User: The target is serine/threonine-protein phosphatase 5 from Fungi incertae sedis, possibly a single domain of it.

Target sequence: MSSSNETRTSIEIAEEIKKQANTLFAEKKYLKAIEEYTKAIELNPNVPAYYTNRAQCYILTEGYGAAIM

Starting minibinder: SEEKARRQVRAVARAAGLREEDADRLFRLFRRVLESVPDEREQDKVLDIAAYLFLRNLEAGKSPDEALRRVERLIDRYLRR

In silico complex, binder last:
């Protein structure tokens, strides 16, 4: 159960994927960032930031910023 | 799905320290989306934006009741079309 140097937990993998998604977000590759945040959610559904970061991608690609006000 | 929405609400509730009553209210709002929006991709989008709005309002110092009302208005507006 516990992780080791040879085995990473799903929690650790999810955080690595989130970092990759953040890089894609910074590059404005929002559709690809969405895919990566979704993978992170599948590995660890207990992190609100994965969902809210994906929400920001949706807002930026759909033009929702003014509508949610 | 309902399971995905429940996990999302649970994650939000833990992070925000919500009372069970407030978490139940949030879940019921999410359930309205699940019942009214057939497309699963659209469900995920609306629920993500709702969670974002909820947490953003709490971060701004609003009460859970105020934040829940903002989410309700978002969902009402979306479902009104």
């Amino acid at each position: 159960m516990s992780s080791s140097n040879e085995t990473r937990t799903s929690i650790e993998i999810a955080e690595e994927i989130k970092k990759q998604a953040n890089t894609l977000f910074a590059e404005k590759k929002y559709l690809k960032a969405i895919e990566e945040y979704t993978k992170a959610i599948e590995l660890n559904p207990n992190v609100p930031a994965y969902y809210t970061n994906r929400a920001q991608c949706y807002i930026l690609t759909e033009g929702y910023g003014a509508a949610i006000m | 799905s309902e399971e995905k929405a429940r996990r999302q609400v649970r994650a939000v509730a833990r992070a925000a320290g919500l009372r069970e009553e407030d978490a139940d209210r949030l879940f019921r709002l999410f359930r309205r989306v699940l019942e009214s929006v057939p497309d699963e991709r659209e469900q995920d989008k609306v629920l993500d934006i709702a969670a974002y709005l909820f947490l953003r309002n709490l971060e701004a110092g609003k009460s859970p009741d105020e934040a829940l009302r903002r989410v309700e208005r978002l969902i009402d507006r979306y479902l009104r079309r």

Model: Every structure and binding outcome here comes from prediction, with nothing measured.

User: What does Ala11→Asp do in the binder's first helix?

Model: Ala11 rests against the target's Asn46 and Pro48. With the replacement, computed binding goes down sharply. Asp11 only grazes Pro48, and the binder loses the contacts of Ala15 with Pro48 and Asp48 with target Tyr51, despite gains elsewhere. A charged group probably sits poorly against the proline ring, where a methyl fits snugly.

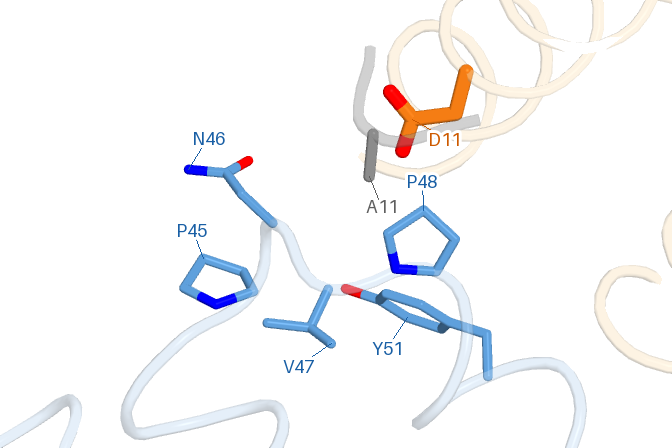
Ala11→Asp near target Asn46, Pro48 and Tyr51, with the old side chain gray, the new one orange and target residues blue. These views use one predicted model apiece and draw its polar contacts as dashes; the text goes by what most predictions agree on, which may be fewer bonds.

User: What about Arg77→Lys in the fourth helix?

Model: Arg77 has no consistent contact with the target. Predicted affinity is essentially unchanged. Lys77 reaches target Ala67, but this exchange of positive side chains seems to add little, and the starting design remains the running best.

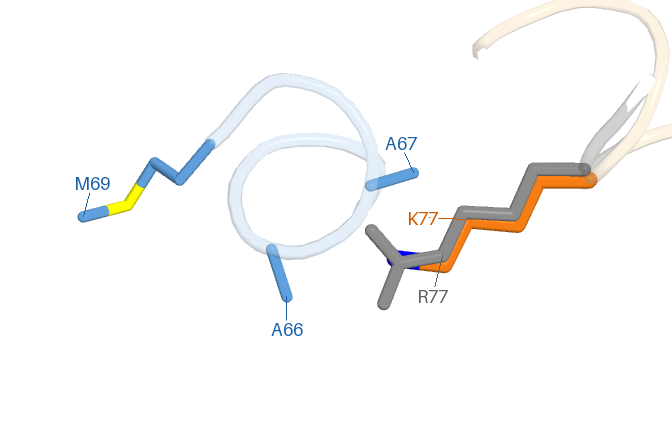
Arg77→Lys beside target Ala66, Ala67 and Met69.

User: How does Ala15→Val + Asp48→Glu fare?

Model: Ala15 touches target Pro48. Asp48, in the third helix, lies against target Tyr51, Ala55 and Tyr58 and forms a salt bridge with Arg54. The pair is predicted to impair binding severely. The binder can no longer be placed reliably, and this step alone cannot say which replacement is responsible.

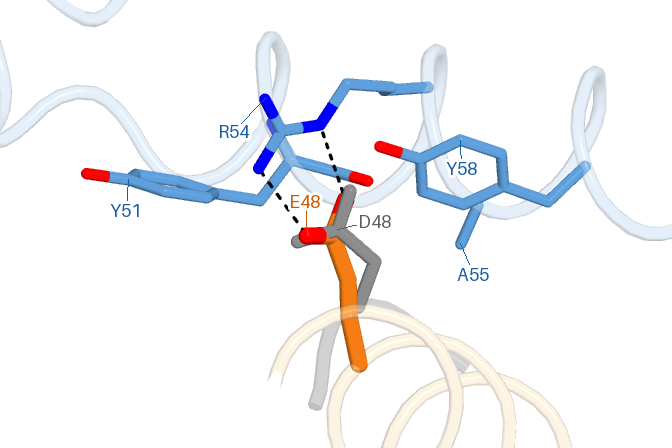
Asp48→Glu among target Tyr51, Arg54, Ala55 and Tyr58.

User: And Asp48→Glu by itself?

Model: This changes only the aspartate paired with target Arg54. Again the modelled interaction gets much weaker, with no dependable binding arrangement, so this replacement suffices without Val15. Glutamate keeps the charge but adds a methylene, suggesting that the carboxylate needs precise positioning.

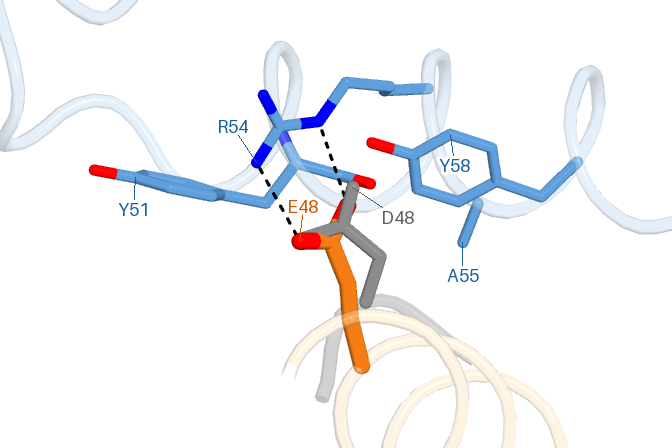
Asp48→Glu alone, with target Tyr51, Arg54, Ala55 and Tyr58.

User: What happens with Lys45→Arg in the third helix?

Model: Lys45 lies along target Tyr58 and makes a salt bridge with target Glu62. Predicted affinity decreases steeply. Arg45 keeps the tyrosine contact but loses Glu62. Although still positive, its broad guanidinium group may not fit where lysine's compact amine meets the acid.

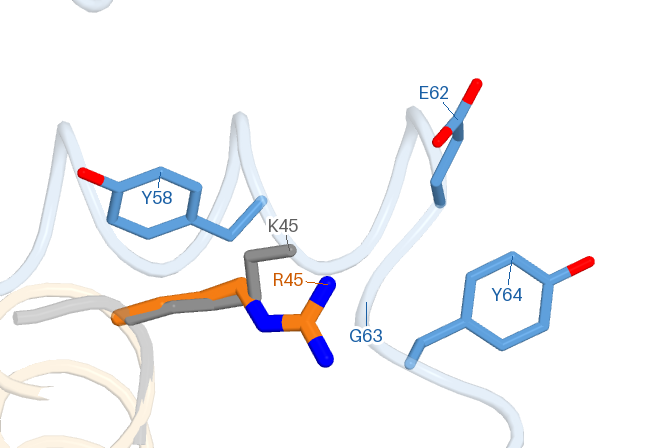
Lys45→Arg near target Tyr58, Glu62 and Tyr64.

User: What does Asp48→Ser give?

Model: Asp48 supplies the bridge to target Arg54 and the packing beside it. Computed binding goes far down, and no trustworthy placement emerges. Serine is short and neutral, so taken with glutamate, it suggests that this site needs both aspartate's charge and its length.

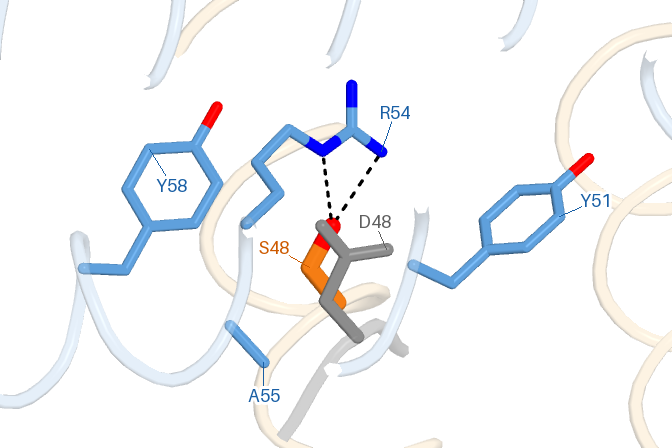
Asp48→Ser facing target Tyr51, Arg54, Ala55 and Tyr58.

User: How about Arg7→Trp + Ala11→Glu?

Model: In the first helix, Arg7 contacts target Pro45, while Ala11 meets target Asn46 and Pro48. The combination is predicted to weaken binding. Trp7 spreads over target Asn46, Pro48 and Tyr51, and Glu11 touches Pro48. The binder gains contacts farther away, but its Gln8 leaves Tyr51 and its Ala15 leaves Pro48. The added bulk may displace the helix, though neither replacement is isolated.

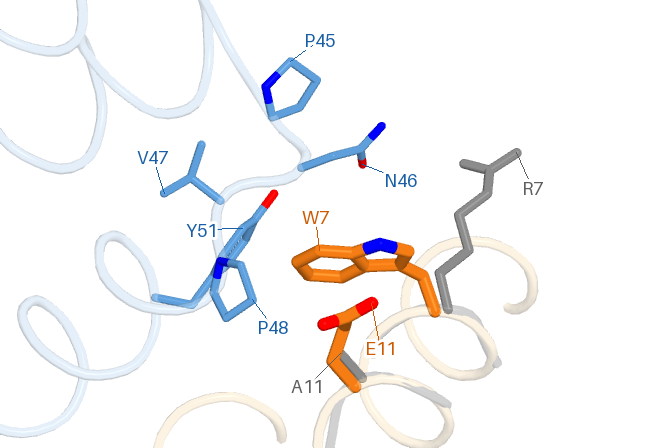
Arg7→Trp + Ala11→Glu near target Pro45, Asn46, Pro48 and Tyr51, with the old binder overlaid on the new pose.

User: And Arg14→Ile, farther along that helix?

Model: Arg14 only brushes target Asn46. The modelled interaction gets weaker. Ile14 finds no lasting partner, and binder Asp48 loses target Tyr51. A hydrophobic, branched residue may suit this edge poorly, but the contacts offer little explanation.

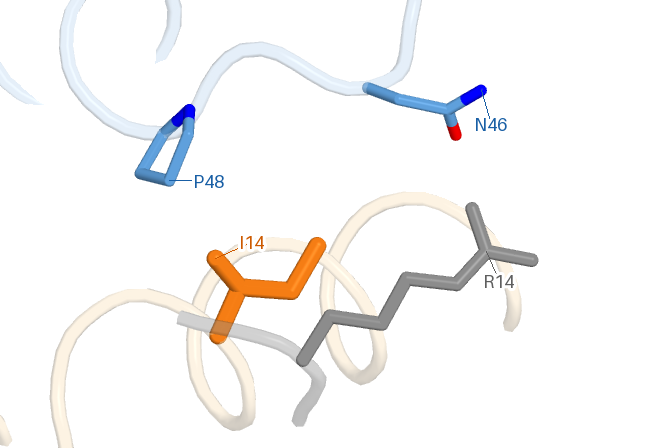
Arg14→Ile beside target Asn46 and Pro48.

User: What comes of Ala11→Arg + Tyr52→Ala?

Model: Ala11 sits on target Asn46 and Pro48, and Tyr52, in the third helix, covers target Thr52, Ala55, Gln56 and Ile59. Predicted affinity decreases. The binder shifts, with Arg11 against target Pro48 and Tyr51, and Ala52 just reaching Ala55 and Ile59. Binder Arg56 gains a hydrogen bond to target Gln56, but binder Ala15 loses Pro48 and Asp48 loses Tyr51. Crowding at one site and a gap at the other could both contribute.

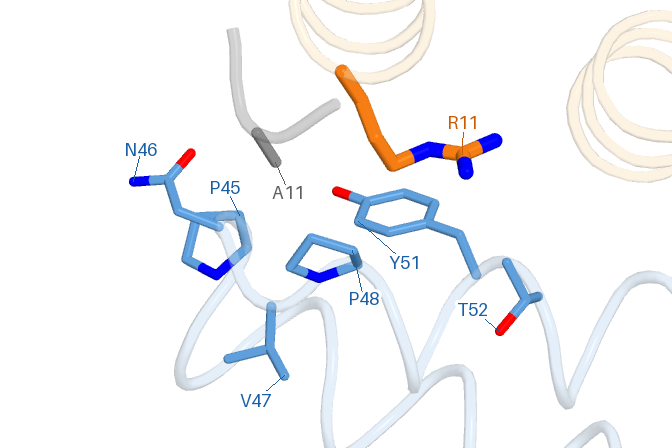
Ala11→Arg near target Asn46, Pro48 and Tyr51.

User: What does Tyr52→Ala do alone?

Model: The tyrosine spans the target helix from Thr52 to Ile59. Without it, computed binding goes down. Ala52 retains only target Thr52, probably because a methyl cannot cover the surface that an aromatic ring buries. The starting design is still the running best.

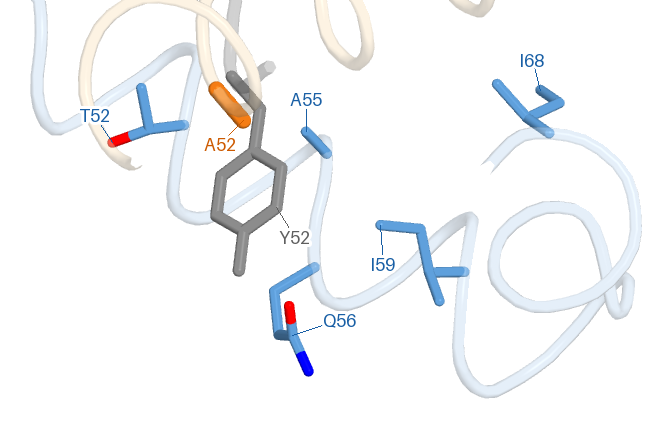
Tyr52→Ala opposite target Thr52, Ala55, Gln56 and Ile59.

User: How does Ile49→Leu fare?

Model: Ile49, in the third helix, meets a hydrophobic patch of target Ile59, Tyr64 and Ile68. This replacement is predicted to improve binding and joins the running best. Leu49 keeps Ile59 and Ile68 but not Tyr64. Its different branching may suit the helix or the patch, though the contacts alone do not explain the gain.

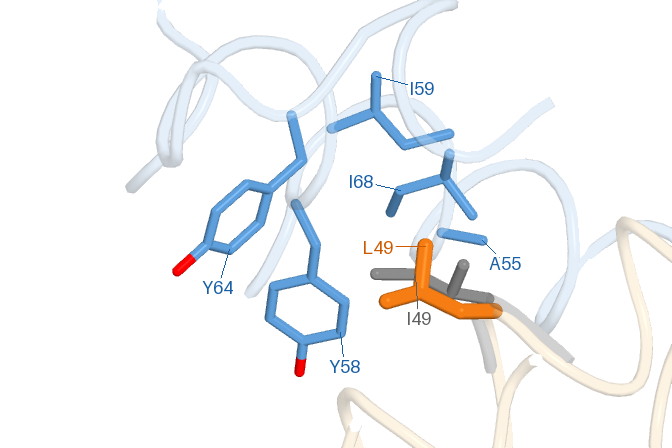
Ile49→Leu among target Ile59, Tyr64 and Ile68.

User: With Leu49 in place, what about Ala51→Leu?

Model: Ala51, on the same helix, makes glancing contact with target Thr52. The modelled interaction gets weaker. Leu51 presses on target Tyr51 and Thr52, while binder Ala15 loses target Pro48. The larger side chain may act as a wedge, making local contacts at the first helix's expense.

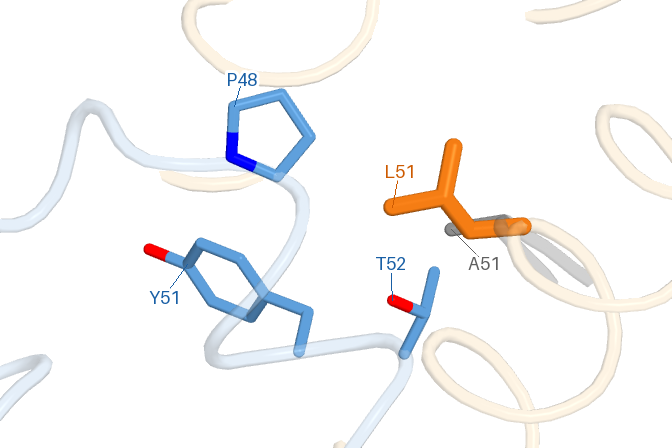
Ala51→Leu beside target Pro48, Tyr51 and Thr52.

User: What is the effect of Gln8→Asn?

Model: Gln8 extends from the first helix onto target Tyr51. Predicted affinity decreases greatly. Asn8 still meets that ring, and binder Lys45 adds packing against target Glu62, so the contacts leave the drop unexplained. Glutamine's extra reach may position its amide better.

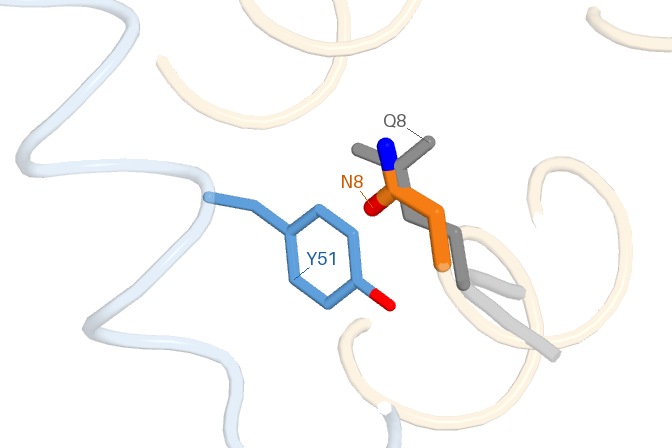
Gln8→Asn next to target Tyr51.

User: And Leu55→His in the third helix?

Model: Leu55 lightly touches target Pro48 and Thr52. Histidine is predicted to weaken binding substantially. His55 has no persistent target contact. Since so little direct contact is lost, leucine may matter mainly for hydrophobic packing within the binder.

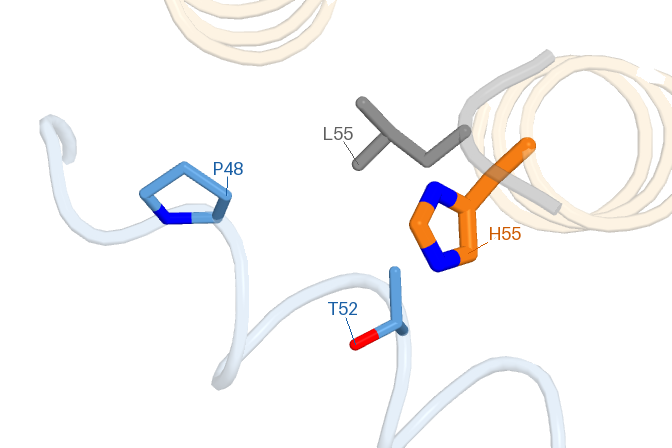
Leu55→His near target Pro48 and Thr52.

User: What happens with Leu49→Ile + Leu53→Arg?

Model: Leu49 contacts target Ile59 and Ile68, while Leu53, a turn away, has no regular target partner. Computed binding goes down markedly. Ile49 regains target Tyr64, Arg53 skims target Met69, and binder Asp48 loses target Tyr51. Restoring isoleucine undoes an earlier gain, but the size of the drop suggests that a charge beside the hydrophobic patch also hurts.

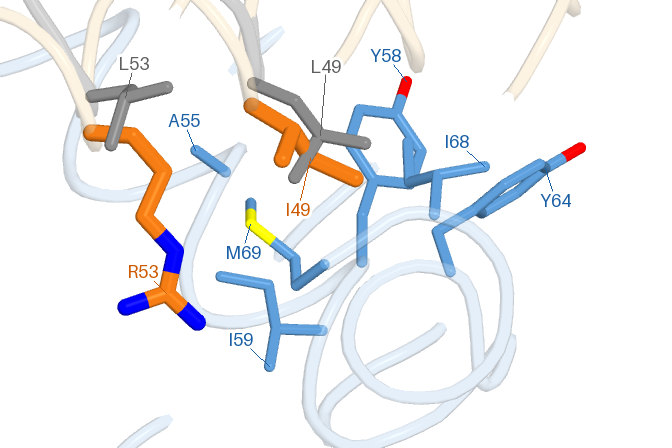
Leu49→Ile + Leu53→Arg with target Ile59, Tyr64, Ile68 and Met69.

User: How about Arg14→Lys + Lys45→Thr?

Model: Arg14 grazes target Asn46, and Lys45 engages target Tyr58 and Glu62. The modelled interaction gets far weaker. Lys14 holds no steady contact, and Thr45 touches target Tyr58 and Tyr64 without a salt bridge. Losing that bridge is a plausible cause, as with Arg45, but the two replacements are not separated.

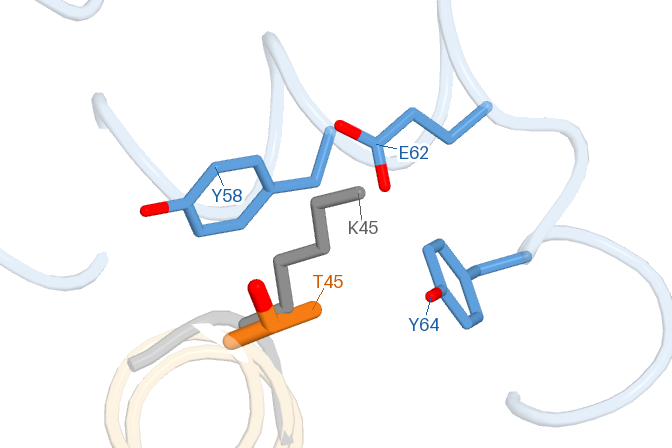
Lys45→Thr near target Tyr58, Glu62 and Tyr64.

User: What does Leu49→Ile + Leu74→Phe give?

Model: Leu49 lies on target Ile59 and Ile68, and Leu74 reaches Ile68 from the fourth helix. Predicted affinity increases, making this the running best. Phe74 covers target Ala67 and Ile68, while Ile49 meets target Ala55, Ile59, Tyr64 and Ile68. Binder Lys45 also gains Tyr64, and binder Arg70 hydrogen-bonds to the backbone of Ile68. With Ile49 restored, Phe74 is the only difference from the start, so it accounts for the gain over that design, probably by extending the hydrophobic surface.

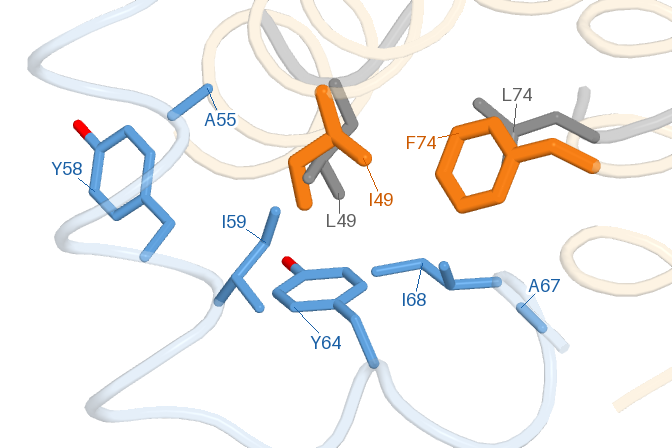
Leu49→Ile + Leu74→Phe against target Ile59, Tyr64, Ala67 and Ile68.

User: On that design, what does Arg7→Thr do?

Model: Arg7 leans on Pro45 in a target loop. Threonine is predicted to strengthen binding and is carried forward. Thr7 touches the same proline, so the contacts reveal no clear cause. A compact residue may make that contact without having to restrain a long, flexible chain.

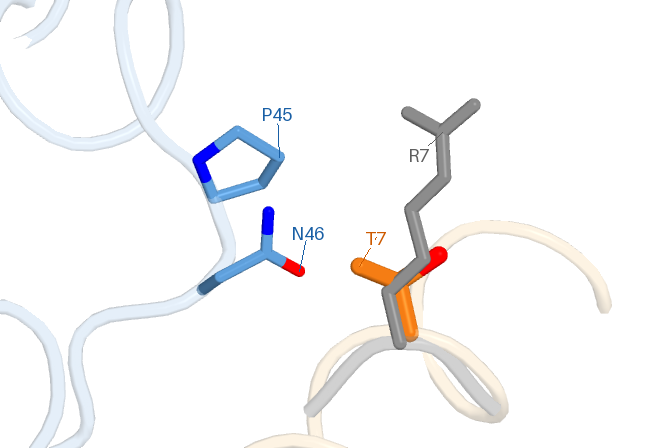
Arg7→Thr beside target Pro45 and Asn46.

User: Which design is best overall, and what does this target want from a binder?

Model: The best carries Arg7→Thr + Leu74→Phe, with a confidently modelled interface and much higher predicted affinity than the start.

Final sequence: SEEKARTQVRAVARAAGLREEDADRLFRLFRRVLESVPDEREQDKVLDIAAYLFLRNLEAGKSPDEALRRVERFIDRYLRR

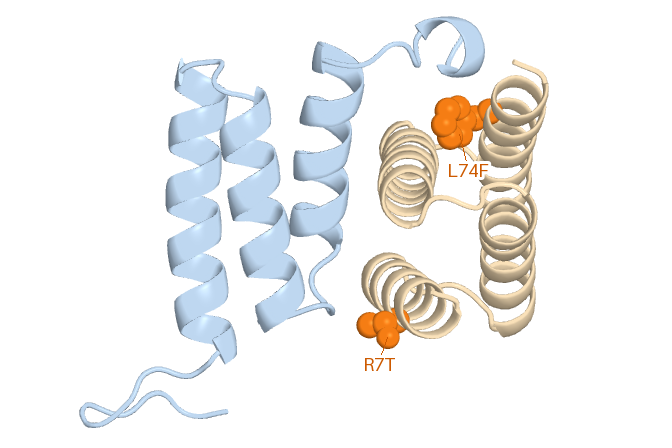
The whole final complex, with the target pale blue, the binder pale orange and the side chains from Arg7→Thr + Leu74→Phe as orange spheres.

The predictions favor an interface centered on the binder's third helix. Asp48 and Lys45 provide salt bridges to target Arg54 and Glu62, and aromatic Tyr52 covers the target helix. Position 49 suits a hydrophobic residue: leucine does better in the starting background, while the best design pairs isoleucine with Phe74 around target Ile68. At the rim, binder Glu42 hydrogen-bonds to target Tyr64, binder Tyr78 rests against that ring, and binder Arg77 hydrogen-bonds to the backbone of target Met69.

On the first helix, they favor compact Thr7 at target Pro45, Gln8 at target Tyr51 and small Ala11 at target Pro48. They disfavor even charge-preserving replacements at binder positions 45 and 48, charged residues at 11, extra bulk at 51, and shortening Gln8 or Tyr52. Binder Arg14 and Leu55 also appear worth keeping, however lightly they touch the target.